Side-chain changes in a minibinder against a DHHA1 domain protein

The site on this target, a DHHA1 domain protein from Faecalibacterium duncaniae, poses a mixed chemical problem. It offers a β-strand whose backbone needs hydrogen-bond partners, a sheet face on which valines lie near serines and an arginine, and an adjoining helix bearing both aliphatic and charged groups. A binder has to cover the nonpolar surface without stranding the polar atoms. All structures and changes in binding described here come from computation, and none has been measured.

Target sequence: MEASFVAVQVGSGVNISARSLGAVNVQVIMESLGGGGHQTMAAAQLKHITPEAARARIQTAIDQYRESQKKPLSKNEPESRKKEKQG

Starting binder sequence: MTIAEFYLETFKDHKEDFASTIDDPDIVVGAYIEVGEQVLELIKKLVEEEGDSEELEEIAKRLESEINDYKEKNPESYKKYKESGGKAIWIVI

This is the structural model for those sequences.
Amino acid sequence: MEASFVAVQVGSGVNISARSLGAVNVQVIMESLGGGGHQTMAAAQLKHITPEAARARIQTAIDQYRESQKKPLSKNEPESRKKEKQG
Amino acid sequence: MTIAEFYLETFKDHKEDFASTIDDPDIVVGAYIEVGEQVLELIKKLVEEEGDSEELEEIAKRLESEINDYKEKNPESYKKYKESGGKAIWIVI
Repeated sequence: MEASFVAVQVGSGVNISARSLGAVNVQVIMESLGGGGHQTMAAAQLKHITPEAARARIQTAIDQYRESQKKPLSKNEPESRKKEKQG
Repeated sequence: MTIAEFYLETFKDHKEDFASTIDDPDIVVGAYIEVGEQVLELIKKLVEEEGDSEELEEIAKRLESEINDYKEKNPESYKKYKESGGKAIWIVI
């Protein structure tokens, strides 16, 4: 339990609000979506997108952030990547 | 901070964020209610997982009552939000 994201449909797009306790840098996550802010409070706006598609974009941004926080990328097994598991 | 406290604190913070950045008050009201129901559902799951936490059960009851009161105080805004096809999604990690 480190961060919270809310996506609200506004017009044809979605407004995203992000908050964290500090360990997750939501600024980095929201910047990858074209937004910005600070380590514990950030936002982004996605144009011409449904809330369901925005959920997927947010999850991808979160997954990429988590991957970037791992120092070694030592994935020795060829199966599906359980290292991003899991969270 | 407990998981429930985190959910409640960030829910409050998100409400303030939307109230300050969204010009349509019906969207602000609707998003608050819809996210609140999602927060409540997650807290109810924590109650089930903890099994016998009277504190978590009380938190869930108070949040549910708060959401229902908010719907009752804002019936026109909530109705307009739903009729416009409004949608809000909450994600926690």

In the 93-residue starting design, the binder's C-terminal strand pairs with the target backbone from Glu2 to Gln9, and its Ile89, Ile91 and Ile93 reach the target helix. The binder's first two helices lie over the sheet, where its His14 hydrogen-bonds to target Ser4 and Ser17. Every change below is in the binder. Each mutant is compared with the parent, meaning the best design so far.

1. Phe18Thr with Ile22Phe is predicted to weaken binding greatly. In the first helix, Phe18 covers target Val6 and Val8, whereas the small, polar threonine makes no lasting contact. In the following loop, Phe22 keeps target Val10 but exchanges Val8 for Asn15. Uncovering the valines is a likely cost, though it cannot be assigned to either change alone.

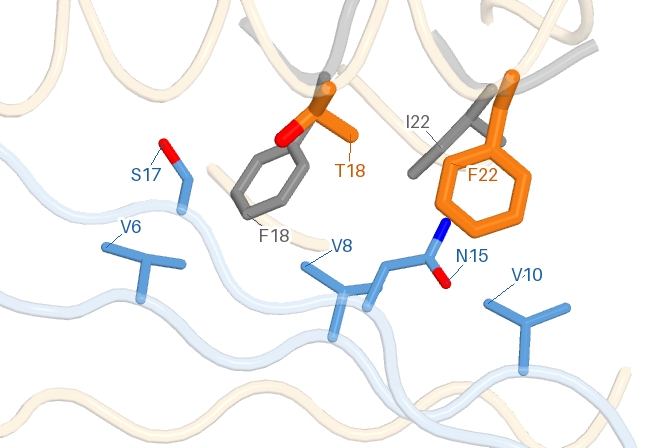
Phe18Thr and Ile22Phe near target Val6, Val8, Val10 and Asn15, with old side chains in gray, new ones in orange and target residues in blue. Each close-up shows one of several predicted models, with close polar atoms joined by dashes; a bond that most other predictions lack is treated as absent in the text.

2. Phe6Trp is predicted to be neutral. This first-helix residue rests on target Met1, Glu2, Ala3 and Leu21, and the larger ring adds Ser4. Binder Met1 and Val92 lose contacts, which may offset the addition. The parent keeps phenylalanine.

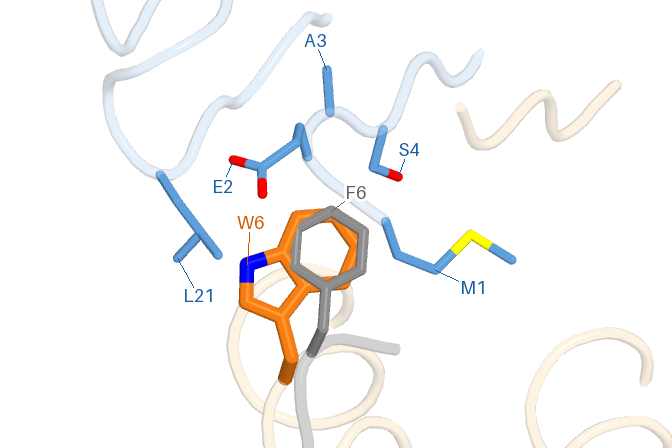
Phe6Trp with target Met1, Glu2, Ala3, Ser4 and Leu21.

3. The combination of Gly85Thr and Val92Leu is inferior by the score. Loop residue Gly85 only grazes target Gln9, and threonine holds no contact, while strand residue 92 meets target Ser4 as either valine or leucine. The contacts offer little explanation. The loop may need glycine's flexibility, or the strand may prefer a β-branched residue.

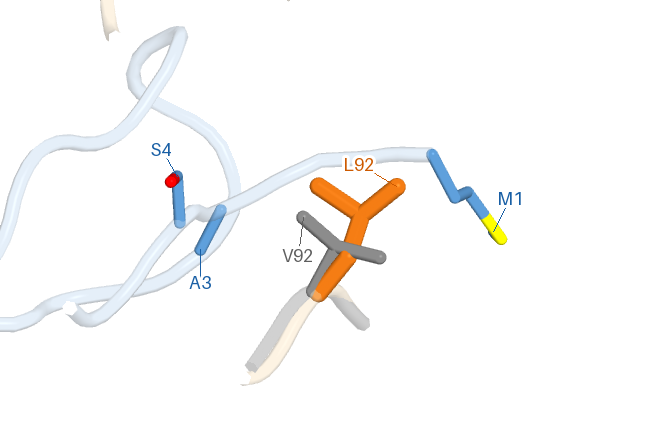
Val92Leu beside target Met1, Ala3 and Ser4.

4. Thr10Leu with Phe18Ile is predicted to strengthen binding. Both lie in the first helix. Thr10 touches only target Ser4, and leucine extends to Arg19, whose aliphatic stem can serve as a packing surface. Ile18 gives up target Val8 but, unlike Thr18 in mutant 1, stays on Val6. Better nonpolar coverage at position 10 is plausible, as is leucine's greater helix propensity, but neither change is tested alone. Both are carried forward in the new parent.

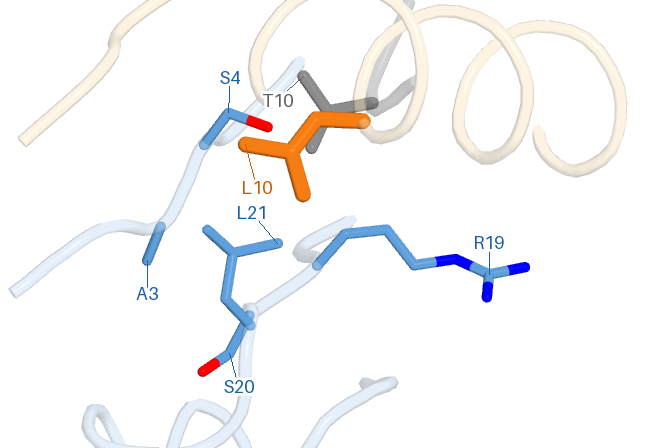
Thr10Leu among target Ala3, Ser4, Arg19 and Leu21.

5. Ala88Asn is computed to be strongly unfavorable. Both side chains at this strand position only brush target Ala7 and Val8, yet binder His14 loses its packing against target Ser4, Phe5 and Ala18. A larger, polar group may fit poorly here and shift the way the first helix sits on the sheet.

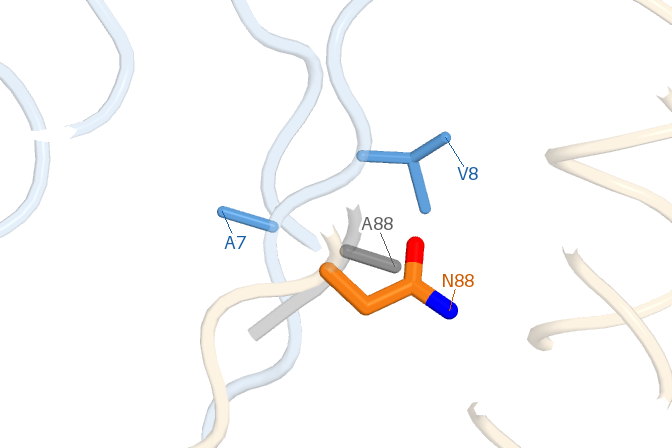
Ala88Asn next to target Ala7 and Val8.

6. With Ala88Val and Val92Ser, the binder is predicted to bind much more weakly. Val88 makes fuller contact with target Val8, while Ser92, at the far end of the strand, leaves target Ser4 for Met1. Binder His14 is again disturbed, losing a hydrogen bond to target Ser4 and packing on Ser4 and Phe5. The resemblance to mutant 5 suggests crowding at position 88, although the serine may contribute.

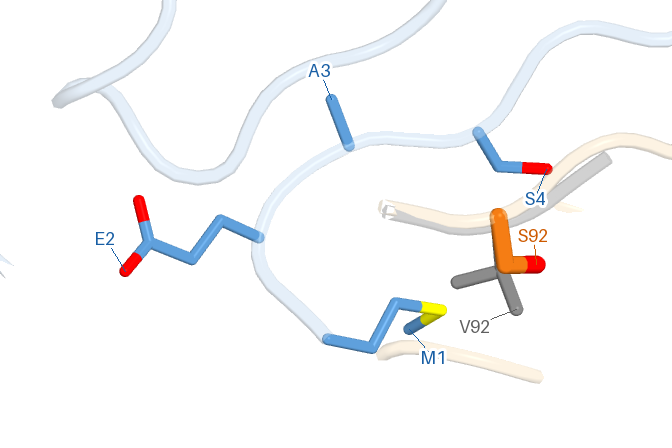
Val92Ser with target Met1, Glu2, Ala3 and Ser4.

7. Ile93Lys is predicted to be deleterious. The terminal isoleucine lies against target Ala3, Phe5 and Ile62. Lysine retains Ile62 and the backbone pairing, reaches target Met1 and hydrogen-bonds to Gln59, but no longer packs against Ala3 or Phe5. A positive charge may be poorly suited to this largely nonpolar patch close to target Arg66.

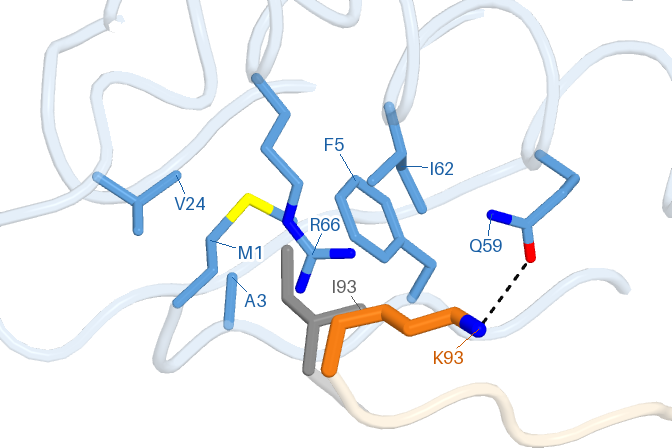
Ile93Lys among target Ala3, Phe5, Gln59, Ile62 and Arg66.

8. Ile91Tyr is computed to be unfavorable. Isoleucine projects from the strand onto target Phe5 and Ile58. Tyrosine keeps Phe5 and its backbone hydrogen bond, but trades Ile58 for Arg55 and Ile62. Elsewhere, binder Leu10 and Asp13 lose their packing and salt bridge, respectively, with target Arg19. The ring may be too bulky for the space between the target's strand and helix.

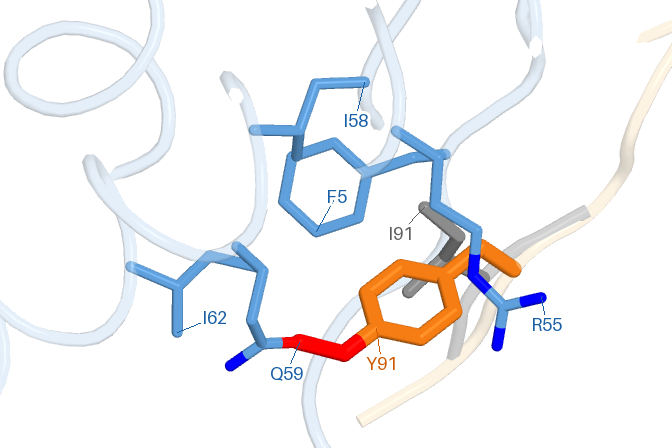
Ile91Tyr with target Phe5, Arg55, Ile58 and Ile62.

9. Asp13Leu is superior by the score. In the first helix, aspartate both packs against target Arg19 and forms a salt bridge with it, and leucine preserves only the packing. Exposed salt bridges often contribute little because both charges must shed water, and binder Asp17 already pairs with this arginine. Leucine may be more useful in covering the arginine's stem and supporting the helix. This mutant becomes the parent.

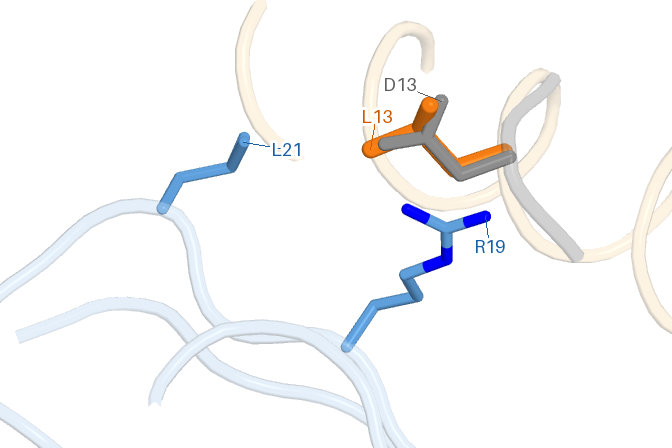
Asp13Leu beside target Arg19 and Leu21.

10. Gly86Phe is predicted to weaken binding. Glycine, in the loop leading into the strand, scarcely reaches target Gln9, whereas phenylalanine packs against it, and binder Ile27 gains contact with target Val10. These additions do not account for the result. The loop may need a backbone conformation that glycine adopts more easily.

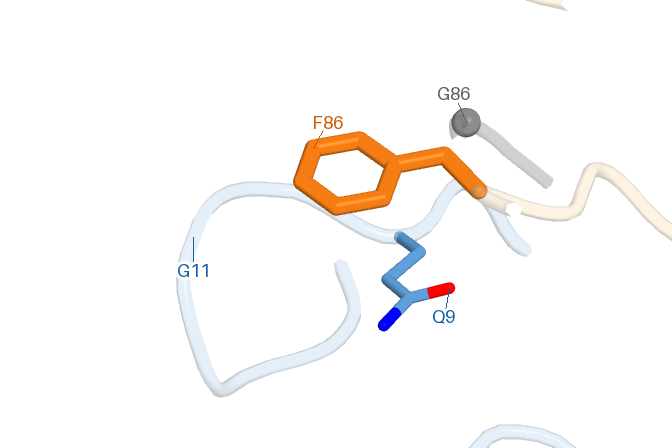
Gly86Phe near target Gln9 and Gly11.

11. Glu83Lys with Trp90Phe leaves predicted binding about the same. Position 83, in the fourth helix, has no persistent target contact with either charge. On the strand, phenylalanine covers target Ser4 and Val6 as tryptophan does, so the smaller ring appears sufficient despite a few shifts in other contacts. Neither change is retained.

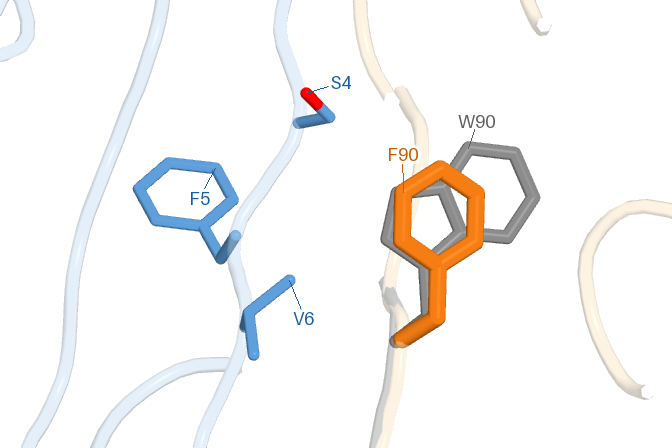
Trp90Phe with target Ser4, Phe5 and Val6.

12. Phe11Leu is computed to be neutral. Neither side chain at this first-helix position engages the target consistently, and leucine presumably fills the same hydrophobic role within the binder. The parent stands.

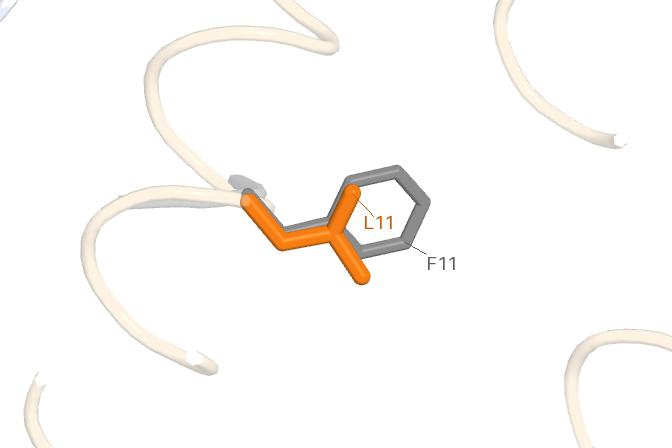
Phe11Leu, with no target residue close enough to be drawn.

13. Trp90Phe with Ile93Ala is roughly level with the parent by the score. Phe90 again covers target Ser4 and Val6. Ala93 loses packing against target Ala3, Phe5 and Arg66, but still touches Ile62 and pairs with the backbone of Ala3 and now Glu2. This tolerance suggests that the penalty in mutant 7 arises more from lysine's charge or length than from lost packing. The parent is unchanged.

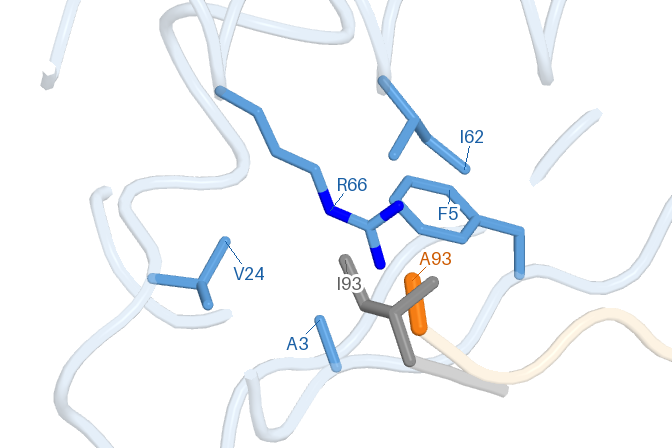
Ile93Ala among target Ala3, Phe5, Ile62 and Arg66.

14. The mutant carrying Leu10Arg and Lys87Ile is predicted to bind more weakly. In this parent, Leu10 touches target Ala3, Ser4, Arg19 and Leu21, of which arginine keeps only Ser4. At the start of the strand, Ile87 reproduces lysine's backbone bond to target Gln9 and its contact with Pro51. Lost packing and a like charge near target Arg19 make position 10 the likelier cause, though it is not isolated.

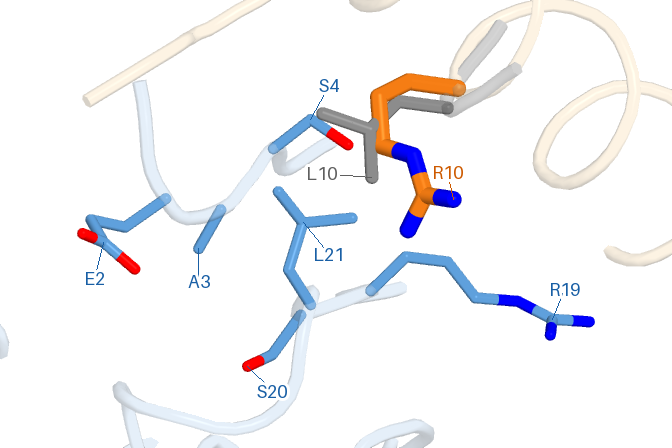
Leu10Arg with target Ala3, Ser4, Arg19 and Leu21.

15. Val35Phe is predicted to be strongly deleterious. Either residue reaches target Val6 from the second helix, but with phenylalanine present, binder Ile18 loses Val6 and binder Leu10 loses target Ala3 and Arg19. The ring probably overfills this space and displaces the first helix.

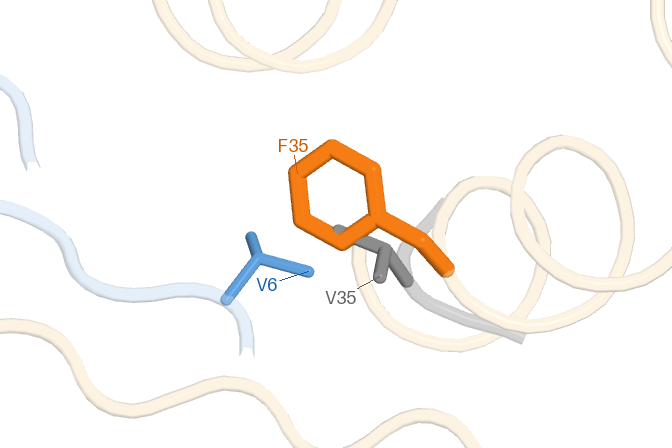
Val35Phe against target Val6.

16. Leu10Phe with Glu16Met makes little difference to predicted binding. Phenylalanine meets the same four target residues as leucine, which suggests that position 10 accepts more than one hydrophobic shape. Further along the helix, Glu16 is only marginally in contact with target Arg19, and methionine has no stable partner. Neither change is carried forward.

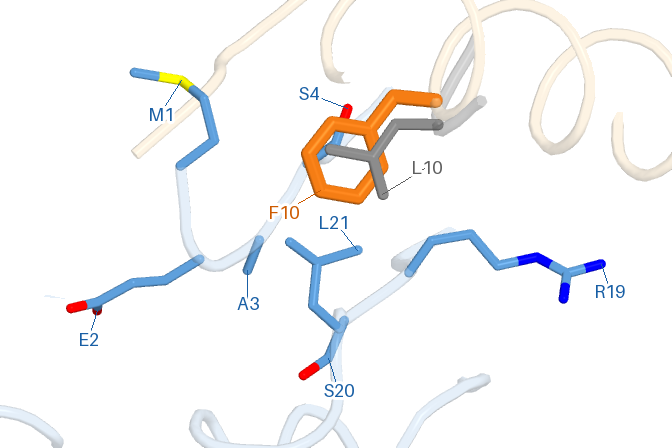
Leu10Phe among target Ala3, Ser4, Arg19 and Leu21.

17. Asp17Trp with Ala31Glu is far inferior by the score. In the first helix, tryptophan keeps aspartate's contact with target Ser17 and adds Ile16, Met41 and Ala43, but removes the remaining salt bridge to Arg19. In the second helix, Ala31 rests on target Val8, and glutamate presses a carboxylate against both Val6 and Val8. Either the lost ion pair or a charge buried among valines could be costly.

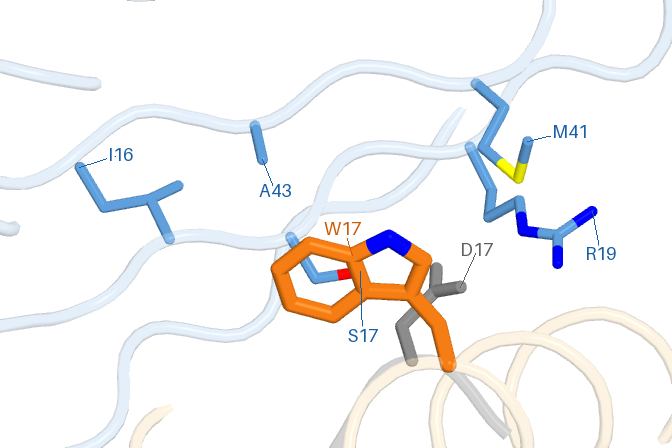
Asp17Trp with target Ile16, Ser17, Arg19, Met41 and Ala43.

18. Ala31Met alone is predicted to weaken binding substantially. Like glutamate, methionine spans target Val6 and Val8 where alanine touches only Val8. Binder Ile22 loses Val8, and contacts around target Ser17 rearrange. Because methionine is uncharged, size seems sufficient to explain the penalty, and it may also contribute in mutant 17.

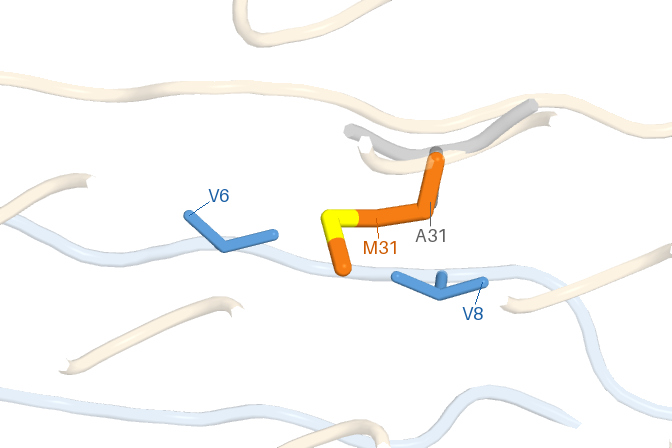
Ala31Met against target Val6 and Val8.

19. Asp17Gly with Ala88Val is computed to be highly unfavorable. Glycine loses the salt bridge to target Arg19 and nearly all contact with Ser17, and it tends to destabilize helices. Position 88 contacts target Val8 in this parent, and valine adds no new partner. Both positions also feature in earlier large losses, so their contributions cannot be separated.

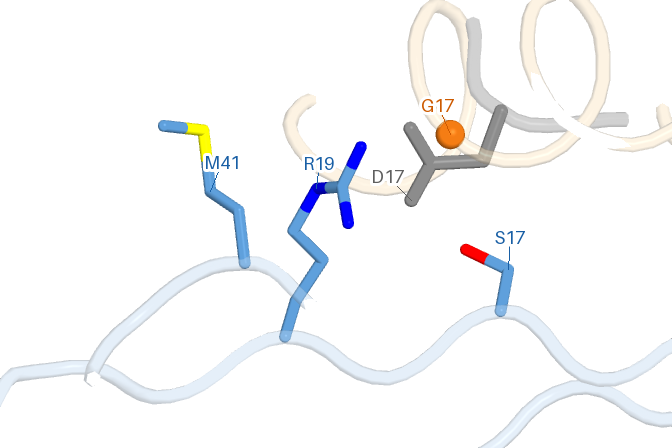
Asp17Gly near target Ser17, Arg19 and Met41.

The best design overall is mutant 9, which carries Thr10Leu, Asp13Leu and Phe18Ile. It is far superior to the starting design by the score, and its interface is modelled with confidence.

Final binder sequence: MTIAEFYLELFKLHKEDIASTIDDPDIVVGAYIEVGEQVLELIKKLVEEEGDSEELEEIAKRLESEINDYKEKNPESYKKYKESGGKAIWIVI

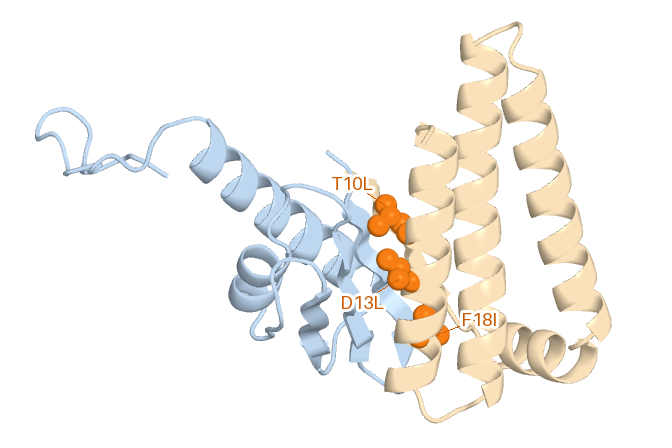
The final complex, with the target in pale blue, the binder in pale orange and side chains that differ from the start as orange spheres.

For this target, the predictions favor a binder strand that pairs through residues 87, 89, 91 and 93 with the backbone of target Gln9, Ala7, Phe5 and Ala3. Isoleucines at 89 and 91 pack against the target helix, with isoleucine preferred to tyrosine at 91. Position 93 appears to accept a smaller nonpolar residue, and aromatic rings of either size tested serve at 6 and 90.

Around target Arg19, the favored arrangement has hydrophobic side chains at binder positions 10 and 13, with Asp17 supplying the salt bridge, although Asp17 is never changed alone. Binder His14, also untested directly, hydrogen-bonds to target Ser4 and Ser17. Over target Val6, Val8 and Val10, the predictions favor compact nonpolar residues: Ile18, Ile22, Ala31, Val35 and Ala88. Enlarging 31, 35 or 88 is the clearest thing to avoid, even where it adds contacts. Positive charge at 93, and probably at 10, is also disfavored, as is replacing loop residue Gly86 with a bulky side chain.